# Substitutions in a nanobody against a DUF3848 protein

The starting design was a nanobody (VHH) set against a largely helical surface of its target, a DUF3848 domain-containing protein from Eubacteriales.

Target sequence: MDTKELNEKLLKQMRDEQDHYREWLVSLSPEDILHHAYEYAVREDILASLGWMDLEDNLAQTLLDCDKPLQDIYDRWENLETSYMEIIWDTIQQQAKDAEKLKENDEMTM

Starting design: EVQLVESGGGLVRAGGSLRLSCAASLRSSSLSTLAMGWFRQDPGKEREFVAAIYATGGATSYPDSVKGRFTISKDNARNAVYLQMNNLKPEDTAVYYCAVKLVRYGTTETEDYWGQGTQVTVSS

Co-folded model of the target and the binder:
């Protein structure tokens, strides 16, 4: 099995894992589903990345042998330290500044 | 159902910069975009991954060969993706393809769509 075929097999197995997760989610109340939205979205990003980037054969095979590799990757992701909230705060400020400037311009052109 | 139009390719000297653009046109509201990205290809070779931007939080991916030199970004209002390429090298010469990864709501199957390509040539 070449590297592409091995990675496609891994991706299909991990997509099946996501399908089971989705089936569980839709059995919850709408409000409870919302509590899992971030995890669901990150899992989709993991799958999208694996669809475009290939792992080396030994790494792909190792994940194929795992019970829930998608969950394991997400759990590792969740424990990483990032600058996510700093970026959010900068974005809030920049949008407010841009909106203020736009409002001033509209008032000047009336 | 999906149309991708690349632009911005051309000839540039080594060390120079180019900005590629890709406008995506989606026919159906039942399609969800999981990723947008760029690949490149020399004739007779397989396409090489260059950059991706994902649905969650604007996360991005790059191979080591372009990391720090190339930046992908998107404009959701225009449904467009851009590739800023800085400090270009002769080995960056290739046809660059825009790509989108889509999924239909209610299914788990994804499909990749590709543009027609734009030539980037880096002279020494």
């Amino acid at each position: 099995m070449d590297t592409k075929e091995l990675n496609e097999k891994l991706l299909k197995q991990m997509r099946d894992e996501q399908d089971h997760y989705r089936e569980w989610l839709v059995s919850l109340s709408p409000e409870d589903i919302l509590h899992h939205a971030y995890e669901y979205a990150v899992r989709e990003d993991i799958l999208a990345s694996l669809g475009w980037m290939d792992l080396e054969d030994n790494l792909a095979q190792t994940l194929l042998d795992c019970d829930k590799p998608l969950q394991d990757i997400y759990d590792r992701w969740e424990n990483l330290e990032t600058s996510y909230m700093e970026i959010i705060w900068d974005t809030i400020q920049q949008q407010a500044k841009d909106a203020e400037k736009l409002k001033e311009n509209d008032e000047m052109t009336m | 159902e999906v149309q991708l139009v690349e632009s911005g390719g051309g000839l540039v000297r080594a060390g120079g910069s180019l900005r590629l653009s890709c406008a995506a046109s989606l026919r159906s509201s039942s399609l969800s975009t999981l990723a947008m990205g760029w690949f490149r290809q020399d004739p007779g070779k397989e396409r090489e991954f260059v950059a991706a931007i994902y649905a969650t939080g604007g996360a991005t991916s790059y191979p080591d060969s372009v990391k720090g030199r190339f930046t992908i970004s998107k404009d959701n209002a225009r449904n467009a993706v851009y590739l800023q390429m800085n400090n270009l090298k002769p080995e960056d010469t290739a046809v660059y393809y825009c790509a989108v990864k889509l999924v239909r709501y209610g299914t788990t199957e994804t499909e990749d769509y590709w543009g027609q390509g734009t030539q980037v040539t880096v002279s020494s």

All structures and binding outcomes here were computed, not measured. Numbering is sequential along each chain, and residues belong to the binder unless assigned to the target.

Target W52 lay among A35 of CDR1, framework residues F39 and F49, A52 of CDR2, and A99, K101 and D112 of CDR3. In CDR2, Y54 rested against target A48 and S49, while T56 hydrogen-bonded to target D45 and the backbone of target A41. In CDR3, T108 hydrogen-bonded to target R15 and D19. This design was the first baseline, the running best from which each variant was made and against which it was judged.

## Y54F+D112S

Y54F+D112S gave a poorer predicted binder. It removed the hydroxyl of Y54 and shortened D112, a hydrogen-bonding partner of target W52. The variant could not be placed reliably, so its contacts were unknown.

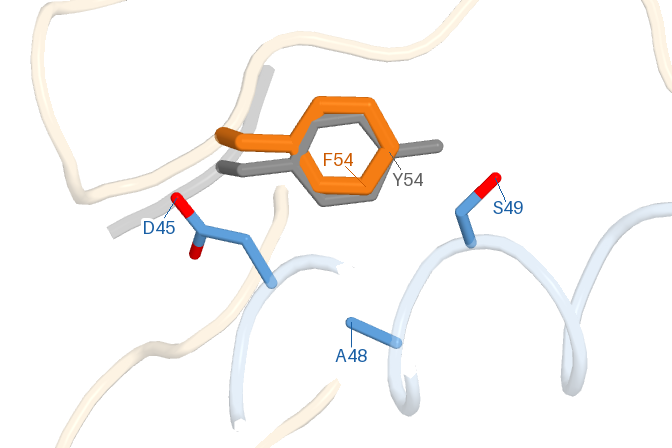
Y54F beside target D45, A48 and S49, with the old side chain gray, the new one orange and target residues blue. Here and below, any dashes link polar atoms that lie close in one sampled model; the discussion ignores those that don't recur across predictions.

## A55P+T56N

Predicted affinity decreased with A55P+T56N. No dependable complex emerged, but proline restricts the backbone and asparagine repositions the polar groups, so either might have disturbed the hydrogen bonds to target A41 and D45.

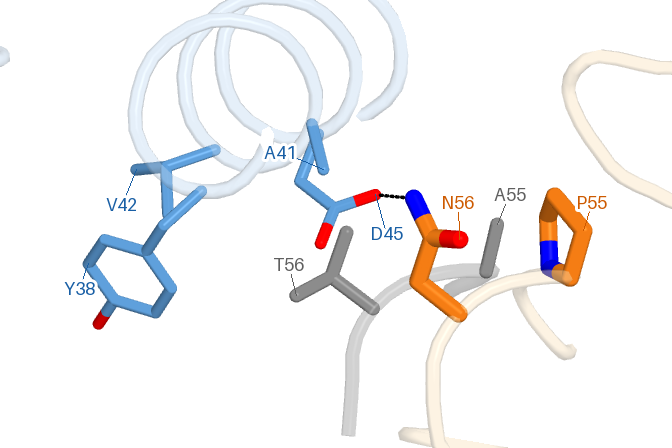
A55P+T56N with target Y38, A41, V42 and D45.

## A35V+M36Y+T56F

The calculation disfavored A35V+M36Y+T56F. Two residues beside target W52 grew, and phenylalanine removed the hydroxyl facing target D45. Crowding or lost hydrogen bonding was plausible, although the new arrangement was uncertain.

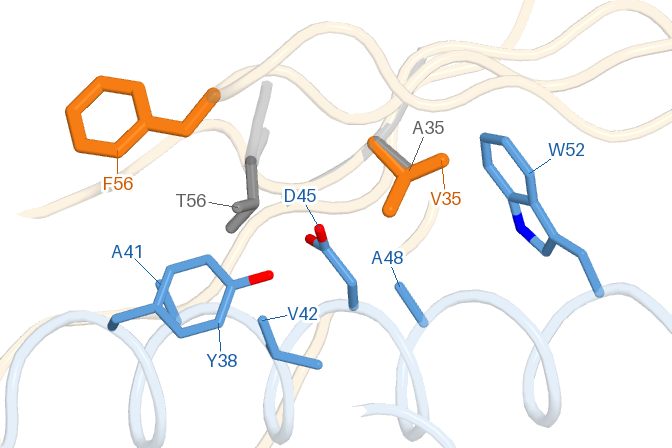
A35V+T56F overlaid on the earlier complex, near target A41, D45 and W52.

## G37D+S61D

G37D+S61D was inferior by the score. G37 had grazed target W52, and S61 target S49 and M53. Carboxylates are costly to bury and may have suited this largely nonpolar patch poorly, but no reliable structure showed it.

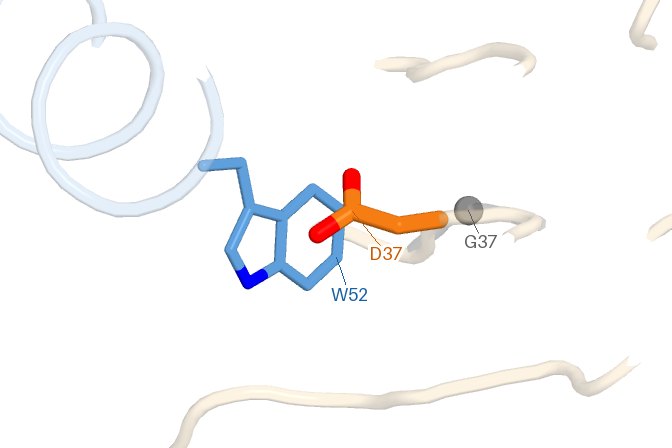
G37D overlaid on the earlier complex, beside target W52.

## K101M+D112T

Predicted affinity increased with K101M+D112T, which became the baseline. Methionine kept the lysine's contacts with target A48 and W52 and added target G51. Threonine preserved both packing and hydrogen bonding with target W52, while T110 gained a hydrogen bond to target R15. Uncharged neighbors probably suited the tryptophan better, though neither substitution was tested alone.

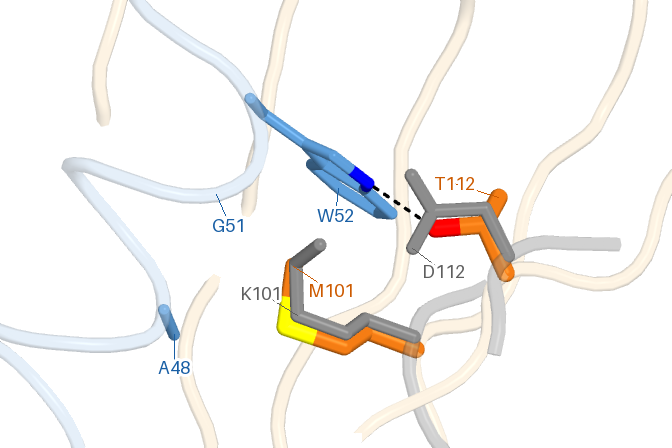
K101M+D112T with target A48, G51 and W52.

## Y54F+G57M+L102A

Y54F+G57M+L102A left predicted affinity about the same and was not kept. F54 retained the packing against target A48 and S49, suggesting that the hydroxyl was dispensable. M57 reached target Y38, whereas position 102 formed no lasting contact before or after.

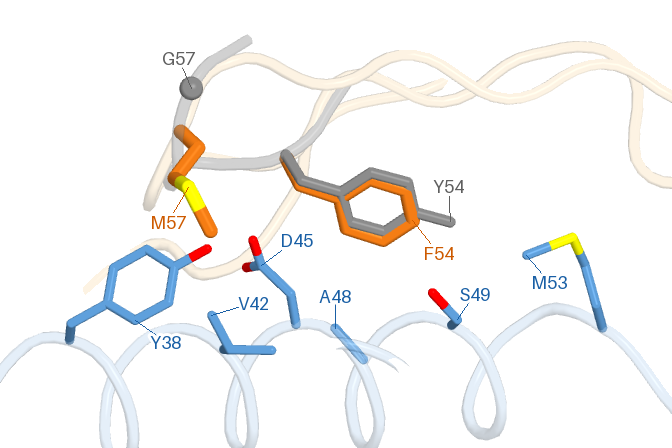
Y54F+G57M near target Y38, A48 and S49.

## S61G+T112R

By the model, S61G+T112R was less likely to bind. Glycine removed a side chain resting on target M53, and arginine put bulk and charge where threonine had fitted against target W52. Either could explain why no convincing complex formed.

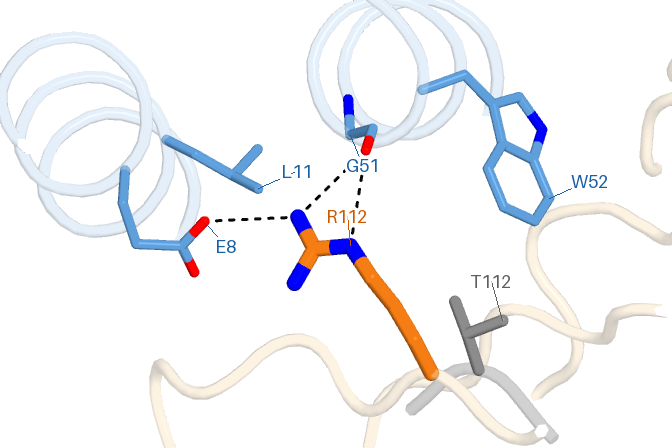
T112R with target E8, L11, G51 and W52.

## Y54F+T56Q

Y54F+T56Q was roughly level by the score, so the baseline stood. F54 again covered target A48 and S49. Q56 kept a hydrogen bond to target D45, added one to the backbone of target A41 and lay against both, yet these extra contacts brought no evident gain.

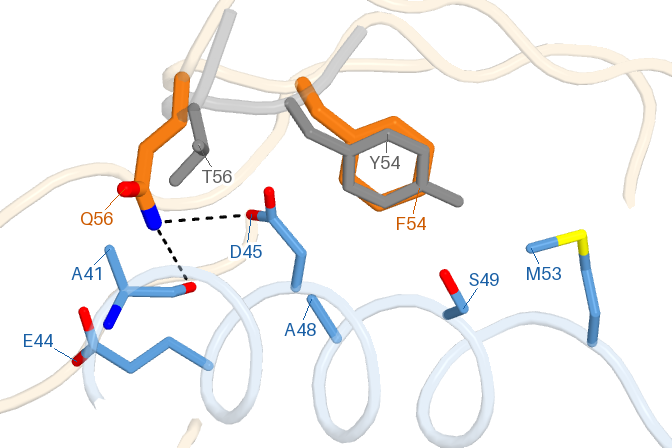
Y54F+T56Q near target A41, D45, A48 and S49.

## Y54S+T56R

Y54S+T56R was a far poorer predicted binder. Serine removed the ring covering target A48 and S49, and arginine replaced a compact partner of target D45. The geometry was unresolved, but lost packing or excess length may have outweighed any charge attraction.

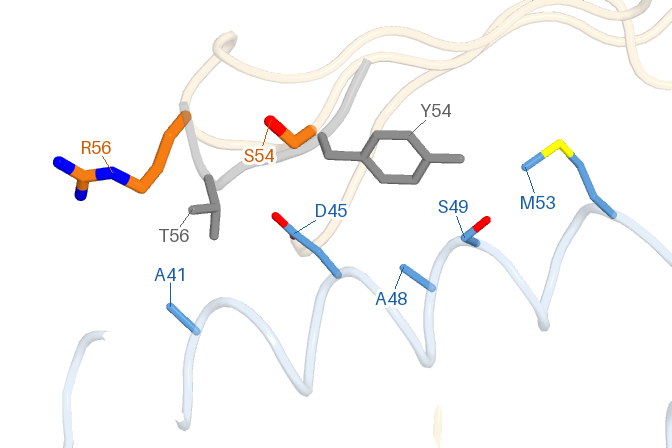
Y54S+T56R overlaid on the earlier complex, near target D45, A48 and S49.

## A52M+T112V

A52M+T112V was disfavored by the calculation. Both original residues had touched target W52. No trustworthy placement was found; methionine may have crowded the tryptophan, and valine, though shaped like threonine, lacked its hydrogen-bonding hydroxyl.

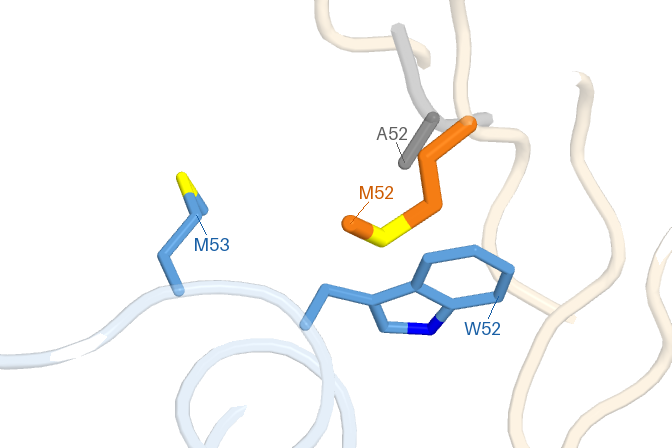
A52M beside target W52 and M53.

## G106V+T108I

With G106V+T108I, predicted affinity decreased. G106 had brushed target R22, while T108 had touched target Q18 and hydrogen-bonded to target D19. The new contacts were uncertain, but branched hydrocarbons probably matched this polar patch poorly.

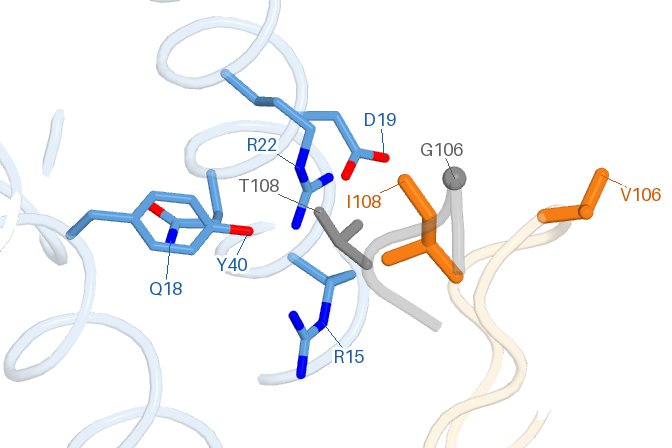
G106V+T108I near target Q18, D19 and R22.

## V100Y+E109S+T110V

The calculation had no clear preference for V100Y+E109S+T110V, which was set aside. Position 100 remained marginal to target W52, and position 109 lost a faint contact with target R15. Hydrogen bonds from T110 to target R15 and from T108 to target D19 disappeared, suggesting that neither was essential.

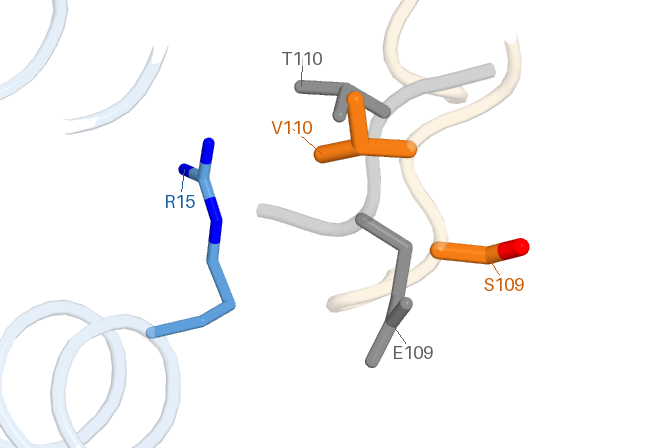
E109S+T110V beside target R15.

## T56Q+G57M

T56Q+G57M was a better predicted binder and was carried forward. Q56 lay against target A41, E44 and D45, and M57 reached target Y38 and V42, where glycine had made no stable contact. Both backbones hydrogen-bonded to target D45, which Y54 now also touched. Each substitution had appeared in an earlier design without net benefit, so they may have cooperated, although those designs also carried Y54F.

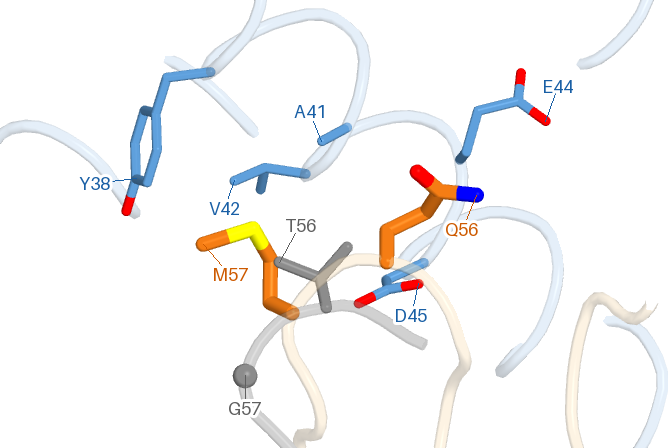
T56Q+G57M with target Y38, A41, V42, E44 and D45.

## M36Q+T108R

The calculation favored M36Q+T108R, making it the baseline. Position 36 still only skimmed target W52. R108 exchanged the threonine's contact with target D19 for a salt bridge to target E44, despite approaching the positive target R22. That bridge was the likelier cause, though a contribution from Q36 could not be excluded.

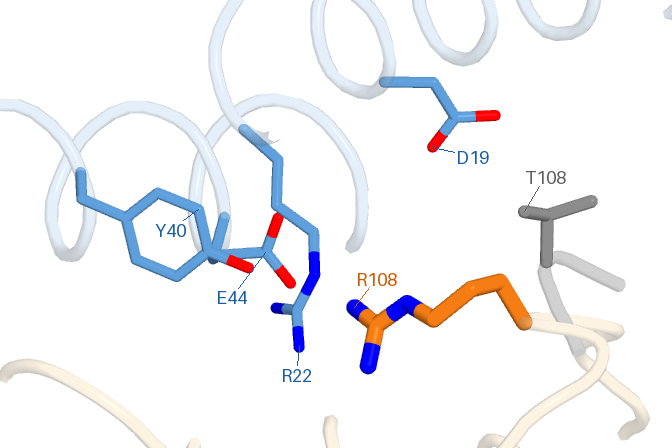
T108R with target D19, R22, Y40 and E44.

## A55P+M57L

A55P+M57L was less likely to bind, by the model. Proline, like alanine, scarcely met target D45. L57 kept the backbone hydrogen bond to that residue but leaned on target V42 instead of target Y38. Losing the aromatic partner, or stiffening the loop, may have outweighed a new salt bridge from R108 to target D19.

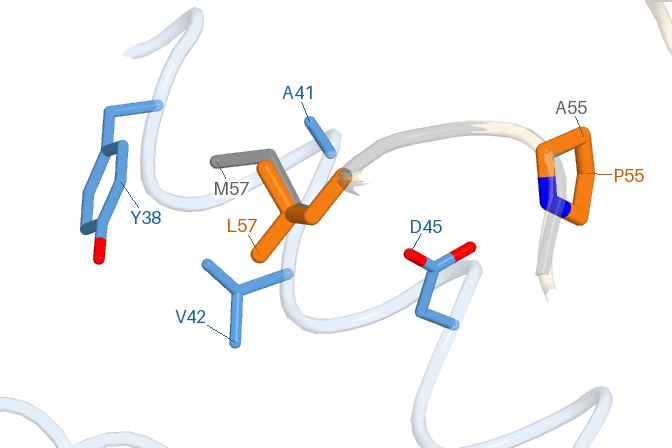
A55P+M57L with target Y38, A41, V42 and D45.

## A52V+Y54W

Predicted affinity decreased sharply with A52V+Y54W. V52 still met target W52, and W54 kept target A48 and S49 but lost target D45. Although M57 gained target I87, Q56 lost its packing against target A41 and E44 and its backbone hydrogen bond to target D45. The added bulk apparently displaced CDR2.

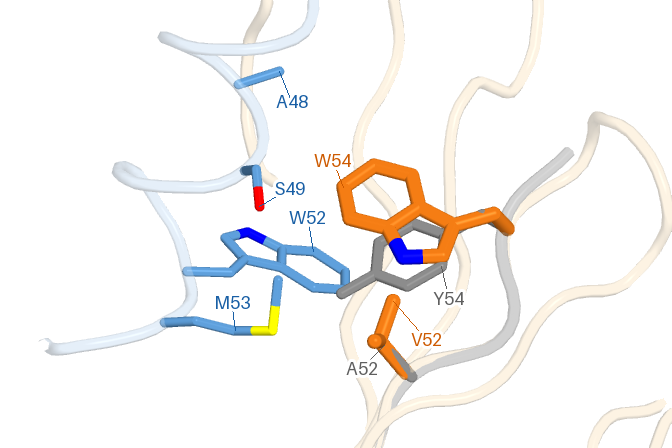
A52V+Y54W near target A48, S49, W52 and M53, with the old binder overlaid on the new complex.

## L34I+G37M+Y54R

L34I+G37M+Y54R was greatly inferior by the score. L34 had lightly touched target E44 and A48, and G37 target W52. With no credible structure, the cause remained open: methionine may have crowded the tryptophan, or arginine failed to replace the ring against target D45, A48 and S49.

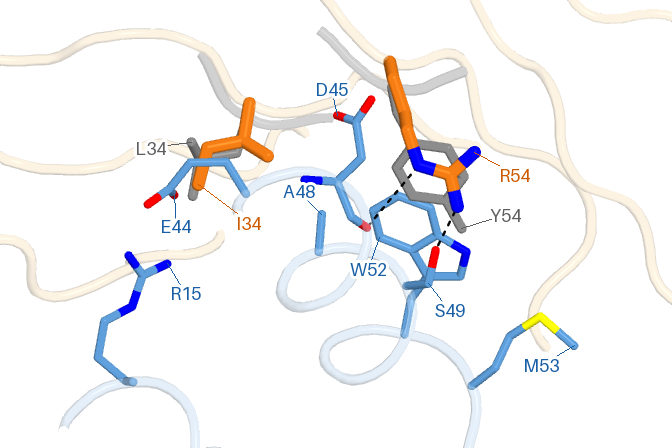
L34I+Y54R near target E44, D45, A48 and S49.

## L102A+V103R+T110V

L102A+V103R+T110V was superior by the score and was kept. Position 102 remained without a lasting partner, but R103, unlike valine, reached target E44 and formed a salt bridge despite the nearby target R22. R108 now paired with target D19, and V110 kept the packing against target R15 without the hydrogen bond. Giving each acid its own arginine probably helped, although V103R was never isolated.

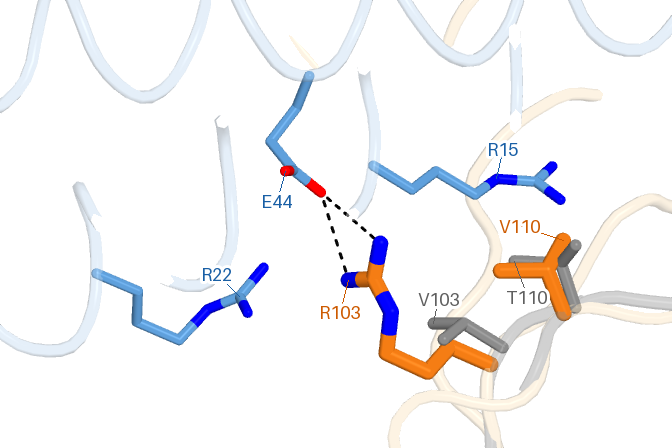
V103R+T110V with target R15, R22 and E44.

## The final design and what the target wants

The best design combined M36Q+T56Q+G57M+K101M+L102A+V103R+T108R+T110V+D112T. It was a far better predicted binder than the start, with a moderately confident modelled interface.

Final sequence: EVQLVESGGGLVRAGGSLRLSCAASLRSSSLSTLAQGWFRQDPGKEREFVAAIYAQMGATSYPDSVKGRFTISKDNARNAVYLQMNNLKPEDTAVYYCAVMARRYGTREVETYWGQGTQVTVSS

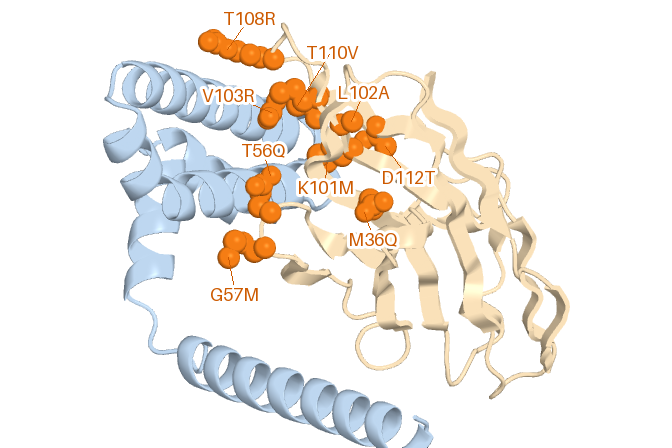
The whole final complex, with the target pale blue, the binder pale orange and side chains differing from the start as orange spheres.

The predictions favored an uncharged pocket around target W52: small A35, A52 and A99, aromatic F39 and F49, flexible M101 and hydrogen-bonding T112. Along the adjoining target helix, they favored a tyrosine or phenylalanine ring at binder position 54, with Q56 and M57 supplying packing and backbone hydrogen bonds to target D45. Arginines at binder positions 103 and 108 complemented target E44 and D19, while framework E46 paired with target K4.

The predictions disfavored designs with larger residues at binder positions 35, 37 or 52, proline at 55, serine, arginine or tryptophan at 54, or arginine or valine at 112. Each of these came with other substitutions, so the cautions apply most firmly to the combinations tried.